# Substitutions in a minibinder against a DUF3572 domain-containing protein

The target was a DUF3572 domain-containing protein from Alphaproteobacteria.

Target sequence: MQQEAAEALALEALGWIASQEDLMGVFLGATGSDVATVRAQAQDPQFLVSVLDFLLMDDAWVIGFCDAQGRAYDAPMRALAALPGGAQMHWT

Starting binder sequence: NPFLSPEEQAEQRRANRIGVLMVADIILAILAGASLKEVAELFAKYWKYLSPKKKKHAKKLLKDYKEIRRKKKGKKAVFKFFKKLYHLILN

This is the structural model for those sequences.
């Protein structure tokens, strides 16, 4: 997956998180951020890494996002690997 | 789309990315307490980048949101609107 495609996927995931009742609040708590900061950073690749890291914490969130966008369930992990600073691969 | 030139494929990717940004920006603004005027301005900001199909969706979505505000509907109606916005603009 190319970096441009990974950035688009991560931004789709952010929109999905924000569209889910109460999940955006969990994201803000986990990242120590607020909505205004998230809006300002939405196109920053390092911020987008944190979005994918959050999504990948719970298989139910990965499944829900991927079903909503018609994406393969490994697509968030492949997108994370394609972003700057997201290249930690879990080979197990 | 395999029938597009490399330049046309790049333009389509840019348009798709702007749609994703529009959805995130509107949802996040509403969660931050944006006024109805501010929400309408966000729809207008992204308007020129939308396909004709998505312009029709955006008109309907803004009308639906105005109705939610007018009827003072609760959190469940707002999140149902977010899911509709997400689906119609990104697909």
């Amino acid at each position: 997956m190319q970096q441009e495609a990974a950035e688009a996927l991560a931004l789709e995931a952010l929109g999905w998180i924000a569209s889910q009742e109460d999940l955006m609040g969990v994201f803000l708590g986990a990242t120590g951020s607020d909505v205004a900061t998230v809006r300002a950073q939405a196109q920053d690749p390092q911020f987008l890494v944190s979005v994918l890291d959050f999504l990948l914490m719970d298989d139910a969130w990965v499944i829900g996002f991927c079903d909503a966008q018609g994406r393969a369930y490994d697509a968030p992990m492949r997108a994370l690997a394609a972003l700057p600073g997201g290249a930690q691969m879990h080979w197990t | 789309n395999p029938f597009l030139s490399p330049e046309e494929q790049a333009e389509q990717r840019r348009a798709n990315r702007i749609g994703v940004l529009m959805v995130a920006d509107i949802i996040l603004a509403i969660l931050a307490g944006a006024s109805l005027k501010e929400v309408a301005e966000l729809f207008a900001k992204y308007w020129k980048y939308l396909s004709p199909k998505k312009k029709k969706h955006a008109k309907k979505l803004l009308k639906d949101y105005k109705e939610i505000r007018r009827k003072k509907k609760g959190k469940k109606a707002v999140f149902k609107f977010f899911k509709k916005l997400y689906h119609l603009i990104l697909n």

All structures and binding outcomes described here came from computation, and none was measured in an experiment.

## Design 1: F82H

F82H, in helix 4 of the binder, ranked worse than the starting design, which remained the template for further substitutions. Histidine lay against target S19, just as phenylalanine had, so the contacts alone did not explain the drop. The smaller, more polar ring may have covered that surface less well.

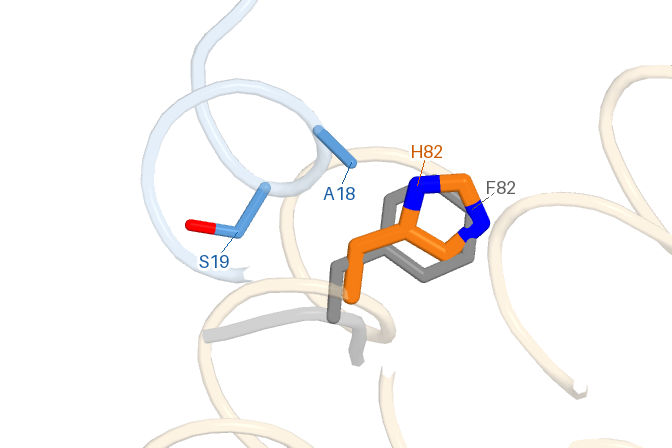
F82H beside target A18 and S19, with the old side chain in gray, the new one in orange and target residues in blue. In every panel, a dashed line is a polar contact in that particular model; a bond that most other predictions lack is treated as absent in the text.

## Design 2: Y86R

With Y86R in helix 4, computed binding went up sharply, and this design became the template. Tyrosine had rested on target E12, G15, W16 and Q69 and hydrogen-bonded to the E12 backbone. Arginine kept the W16 contact and formed hydrogen bonds to S19 and Q69.

Elsewhere, binder R13 gained a hydrogen bond to target Q2, while binder I27 and L31 settled against target G15 and A18, respectively. Exchanging a rigid ring for a flexible chain may have let the whole binder seat better.

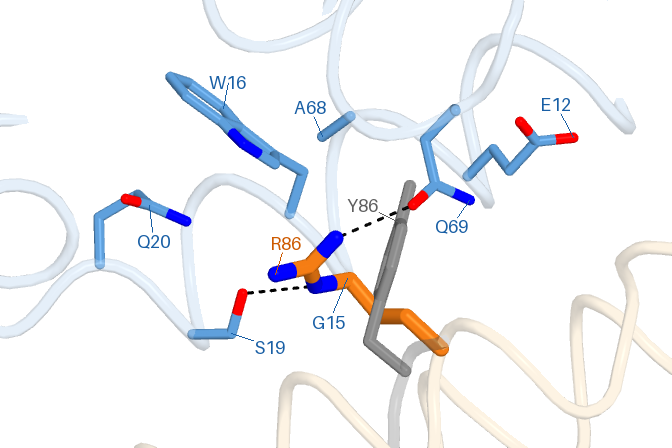
Y86R among target E12, G15, W16, S19 and Q69.

## Design 3: F79S

The calculation disfavored F79S in helix 4, and the template stayed as it was. Phenylalanine had spanned target S19, Q20 and E21, where a helix gives way to a loop, whereas serine only grazed S19 and E21. The short side chain probably left this patch uncovered. Among other shifts, binder D25 lost its salt bridge to target R39.

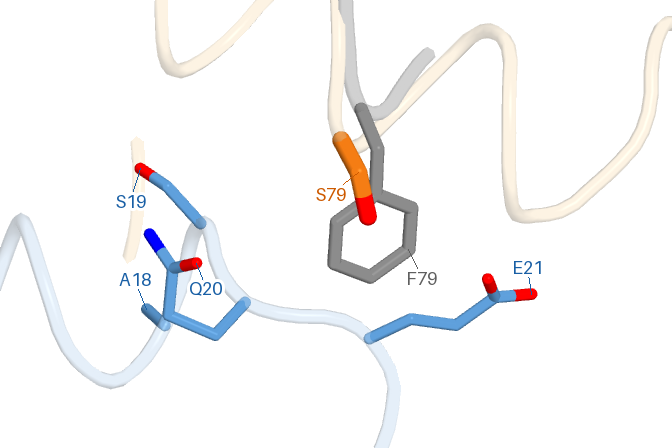
F79S next to target S19, Q20 and E21.

## Design 4: R17A and F79L

Together, R17A in helix 1 and F79L in helix 4 ranked far worse, and neither was kept. Alanine gave up the salt bridge from binder R17 to target E7 and found no lasting contact in its place. Leucine still reached target S19 and E21, but not Q20. Either loss could have mattered, and the paired change could not separate them.

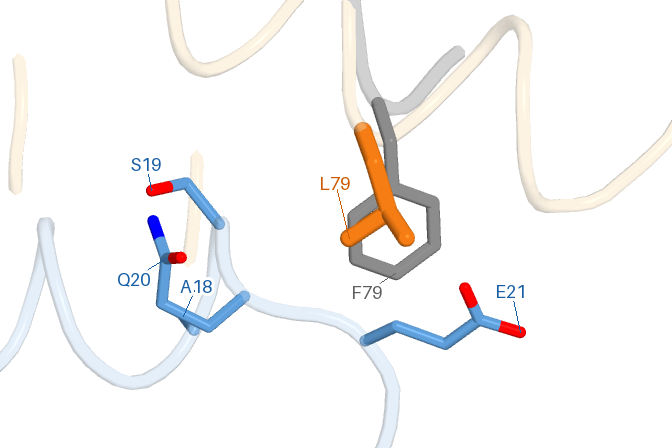
F79L with target A18, S19, Q20 and E21.

## Design 5: R86Q

R86Q left computed binding about level, so the template retained arginine. Glutamine hydrogen-bonded to target S19 and the backbone of G15, while the contacts with W16 and Q69 lapsed. That a neutral residue did about as well suggested that positive charge was not essential at this helix 4 position.

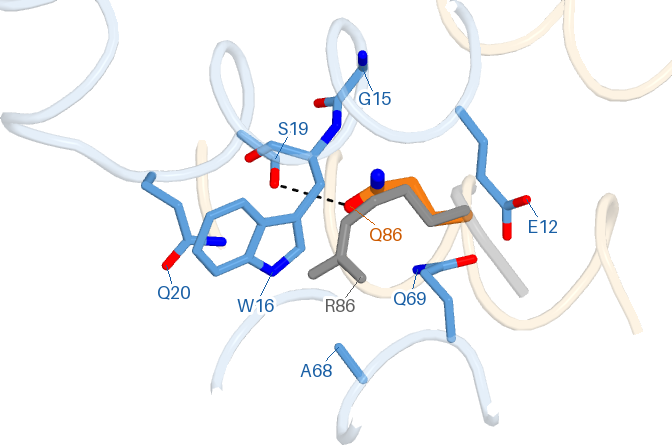
R86Q near target G15, W16, S19 and Q69.

## Design 6: F79N

Computed binding fell steeply with F79N, which was not carried forward. Asparagine merely brushed target A18, S19 and E21, in place of the ring's packing from S19 through E21. As with serine, a small polar side chain seemed a poor replacement for a broad aromatic face, though the contacts did not show why asparagine cost more.

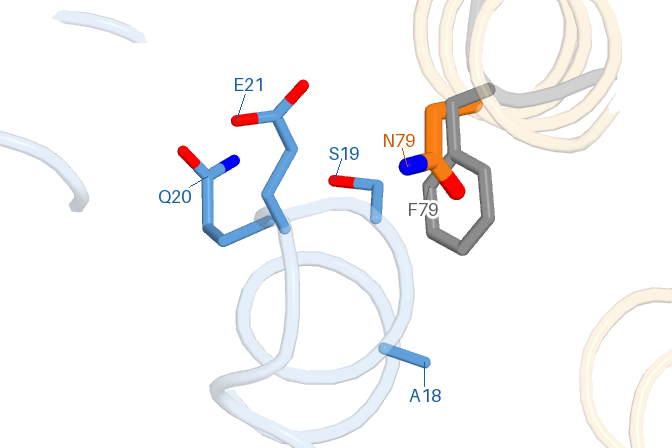
F79N alongside target A18, S19, Q20 and E21.

## Design 7: L21H

L21H, in helix 1, ranked about the same as the template and was not adopted. Histidine met target L11 and Q43, as leucine had. The salt bridge from binder R17 to target E7 disappeared with no evident penalty, a reason for caution before blaming design 4 on R17A alone.

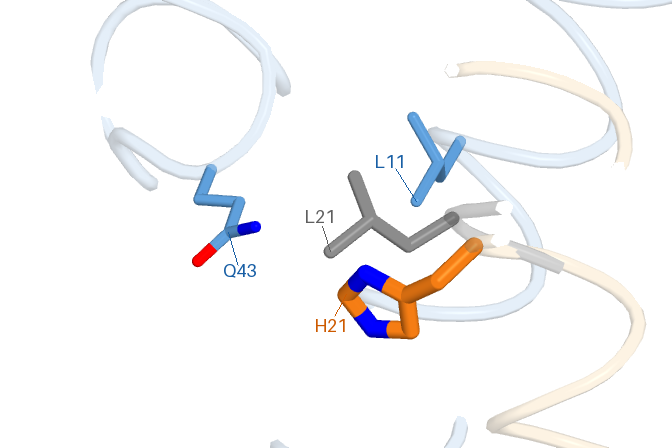
L21H with target L11 and Q43.

## Design 8: A10E

The calculation was largely indifferent to A10E in helix 1, and alanine stayed. It had made no consistent contact with the target, and glutamate brought a negative charge near target E4. Like charges repel, but water may have screened this pair. The hydrogen bond from binder R13 to target Q2 was lost, as in designs 5 and 7, and so appeared dispensable.

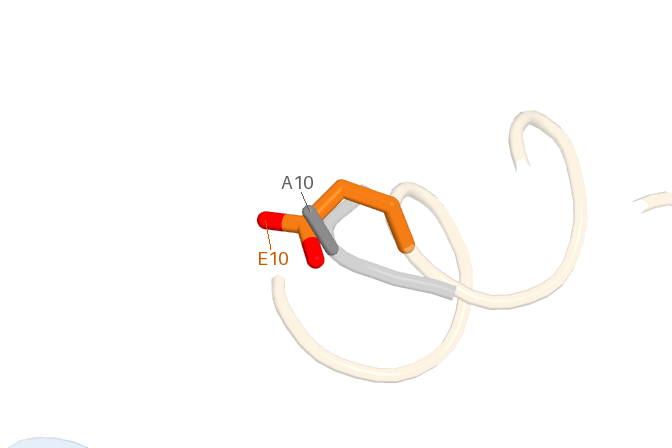
A10E, with the old binder laid onto the new pose and no target residue near enough to draw.

## Design 9: L31F

L31F in helix 1 was strongly disfavored, leaving the template unchanged. Leucine had touched target A18, and phenylalanine extended to M24 and V35 as well. However, binder I27 lost its contact with target A18, and binder L28 its contact with target V35. The ring may have crowded out its neighbors: one residue can gain contacts while the interface as a whole suffers.

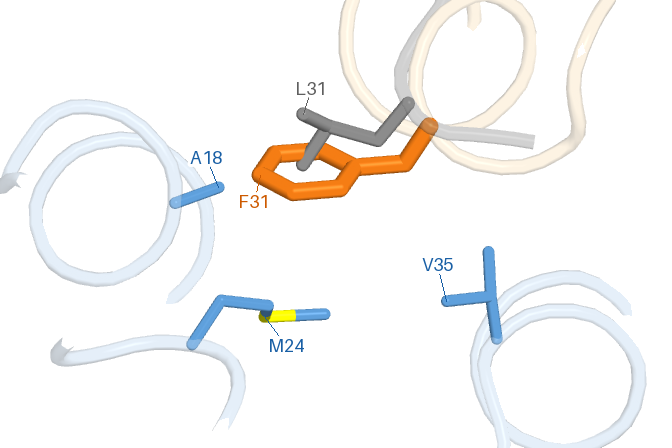
L31F among target A18, M24 and V35.

## Design 10: F79Y and I89R

The helix 4 pair F79Y and I89R ranked better, and both entered the template. Tyrosine preserved an aromatic ring against target S19 and E21. At binder position 89, isoleucine had simply leaned on target E12, whereas arginine formed a salt bridge with it and a hydrogen bond to the target Q69 backbone.

Binder R17 also gained a salt bridge to target E4. Better charge pairing with this acidic surface was a plausible explanation, but neither substitution was tested alone.

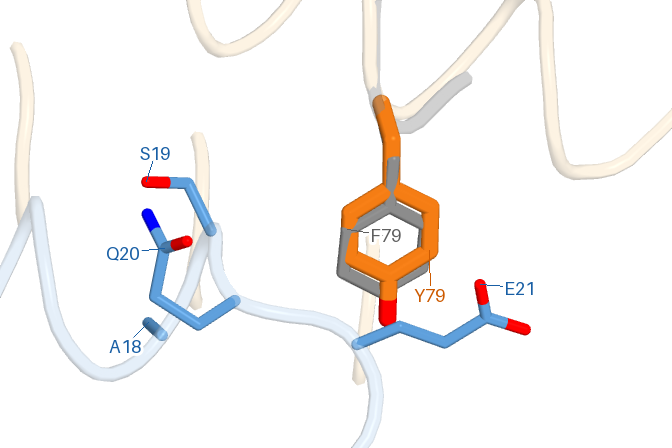
F79Y beside target S19, Q20 and E21.

## Design 11: D25V

D25V in helix 1 sent computed binding far down and was discarded. Aspartate had formed a salt bridge with target R39, which the nonpolar valine could not supply. The variant could not be placed reliably on the target, so the missing charge pair was a likely cause inferred from the template alone.

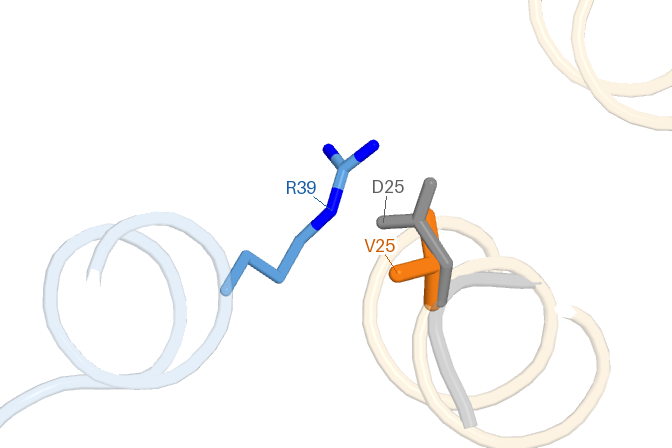
D25V near target R39, with the variant laid onto the earlier design's pose.

## Design 12: L28F

L28F, also in helix 1, ranked far worse, and leucine was retained. It had nestled among target L14, M24, V35, V38 and R39, a mostly hydrophobic pocket. Phenylalanine touched all of these and A18 too, so no lost contact accounted for the result. The larger, flat ring probably fitted the pocket less comfortably.

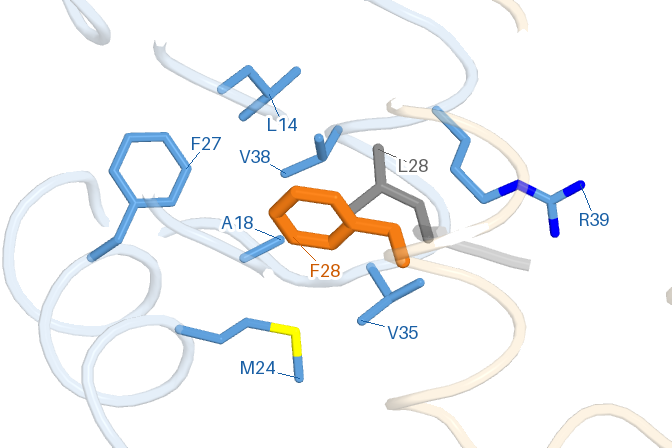
L28F amid target L14, A18, M24, F27, V35, V38 and R39.

## Design 13: L21F

L21F made little difference to the ranking and was not taken up. Phenylalanine kept leucine's contacts with target L11 and Q43 and added A42. Since histidine had also been tolerated, binder position 21 seemed to have room for varied side chains, unlike position 28 two turns along the helix.

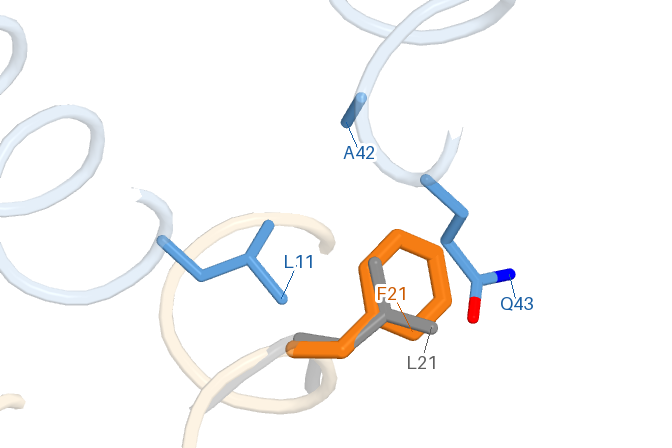
L21F next to target L11, A42 and Q43.

## Design 14: L28K

The calculation heavily disfavored L28K, so the template again kept leucine. No dependable bound arrangement emerged for this variant. In leucine's place, lysine would have carried a charge in among target L14, M24, V35 and V38, close to the positive R39. Stripping water from a charge without giving it a partner is costly, which may explain the result.

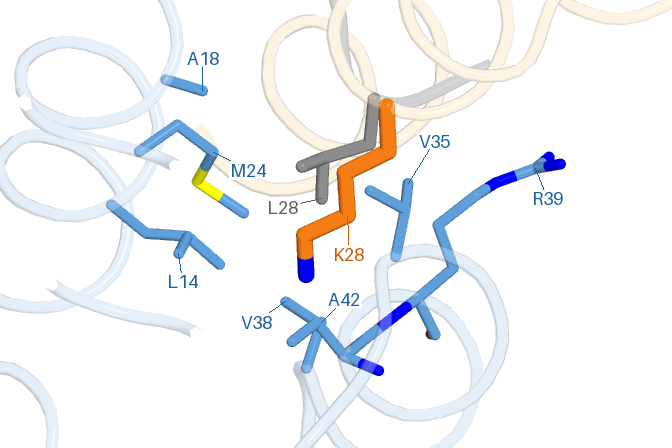
L28K laid onto the earlier design's pose, among target L14, M24, V35, V38 and R39.

## Design 15: A29W and A32F

Combining A29W and A32F in helix 1 lowered computed binding greatly, and both were dropped. Binder A29 had only skimmed target R39, while binder A32 had sat against target V35. The variant's position on the target was too uncertain to assign new contacts. Large rings may not have fitted where the alanines had, though either one could have been responsible.

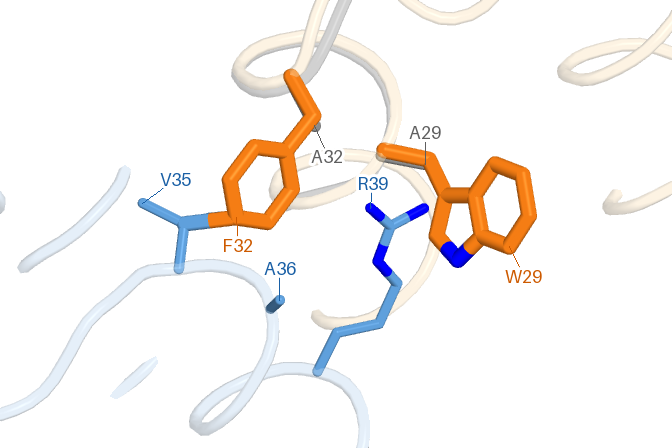
A29W and A32F with target V35, A36 and R39.

## Design 16: R86F

R86F ranked worse than the template, which kept its arginine. Phenylalanine lay across target G15, W16, S19 and Q69, but its ring could not reproduce the hydrogen bonds to S19 and Q69. Binder R17 also lost its salt bridge to target E4 and its hydrogen bond to target Q43. Like the original tyrosine, this aromatic residue trailed arginine.

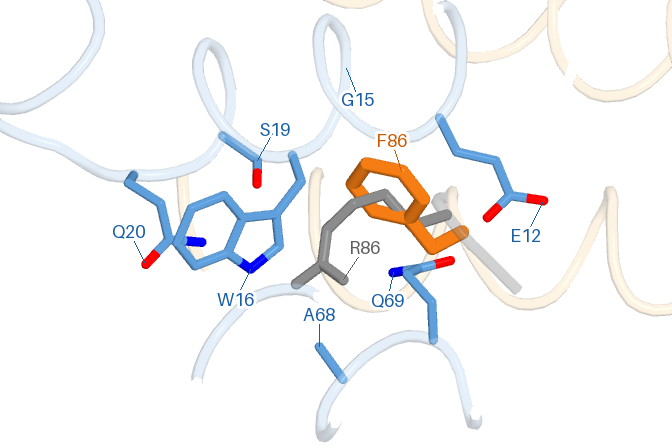
R86F among target G15, W16, S19 and Q69.

## Design 17: R86L

With R86L, computed binding held roughly steady, and the template did not change. Leucine contacted target G15 and W16, with a backbone hydrogen bond to Q69. Because its side chain cannot form hydrogen bonds, their absence seemed insufficient to explain design 16. Shape offered a more consistent reading: arginine, glutamine and leucine all lacked the bulky ring of tyrosine and phenylalanine.

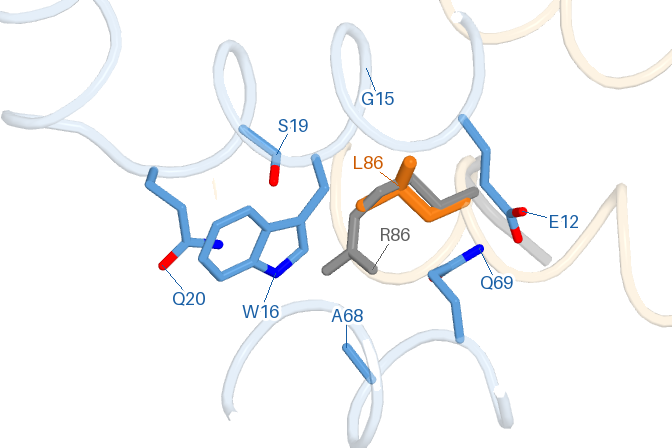
R86L beside target G15, W16, S19 and Q69.

## Design 18: V20A

V20A in helix 1 was favored by the calculation and became part of the template. Valine had pressed against target A8, L11 and E12, and alanine retained A8 and L11. One turn along the helix, binder A24 gained a contact with target L14. The smaller side chain may have allowed a closer approach, and alanine's greater preference for helices could also have helped.

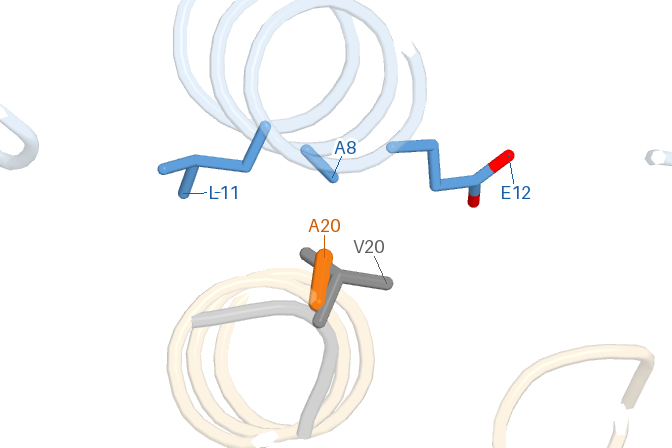
V20A with target A8, L11 and E12.

## Design 19: L21T and D25W

L21T and D25W, both in helix 1, together ranked worse and were not kept. Threonine hydrogen-bonded to target Q43 but gave up leucine's contact with L11. Tryptophan rested on target A42, and the salt bridge to R39 was gone. The drop was consistent with a role for that bridge, as in design 11, although L21T may have contributed.

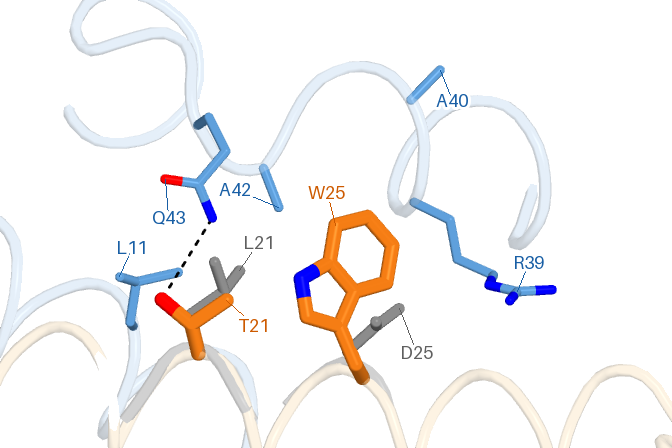
L21T and D25W near target L11, R39, A42 and Q43.

## The final design

Design 18 was the best overall and ranked far better than the start. It carried V20A, F79Y, Y86R and I89R, and its interface was predicted with confidence.

Final binder sequence: NPFLSPEEQAEQRRANRIGALMVADIILAILAGASLKEVAELFAKYWKYLSPKKKKHAKKLLKDYKEIRRKKKGKKAVYKFFKKLRHLRLN

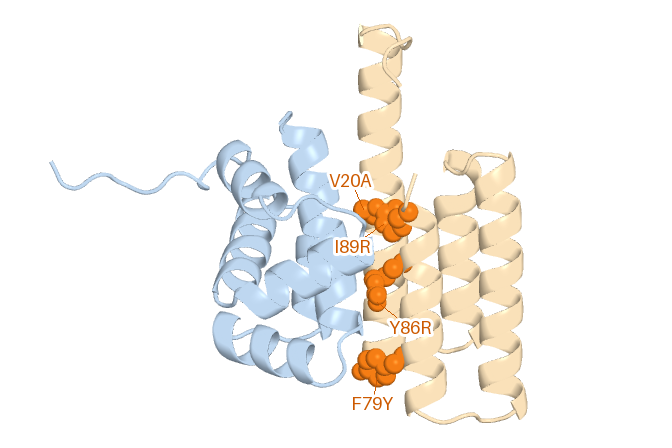
The whole final complex, with the target in pale blue, the binder in pale orange and side chains that differ from the start as orange spheres.

## What this target wants from a binder

Along binder helix 1, the predictions favored nonpolar side chains of modest size: leucine at 28 in the pocket around target L14, M24, V35 and V38, leucine at 31 against target A18, and alanine at 20 against target A8 and L11. They disfavored phenylalanine at 28 or 31, lysine at 28, and large rings at 29 and 32 together. Position 21 accepted leucine, histidine or phenylalanine.

Beside this core, the predictions favored aspartate at binder position 25, opposite target R39, over hydrophobic replacements. Binder R17 paired with target E4 and E7 in the final design, though its own contribution was never isolated.

On binder helix 4, they favored an aromatic ring at 79 over target S19 and E21, where small polar residues fared poorly, and phenylalanine over histidine at 82. Arginine at 89, near target E12, was favored together with tyrosine at 79 but was not tried separately. At 86, facing target W16, the predictions favored avoiding aromatic rings, with arginine, glutamine and leucine serving about equally well.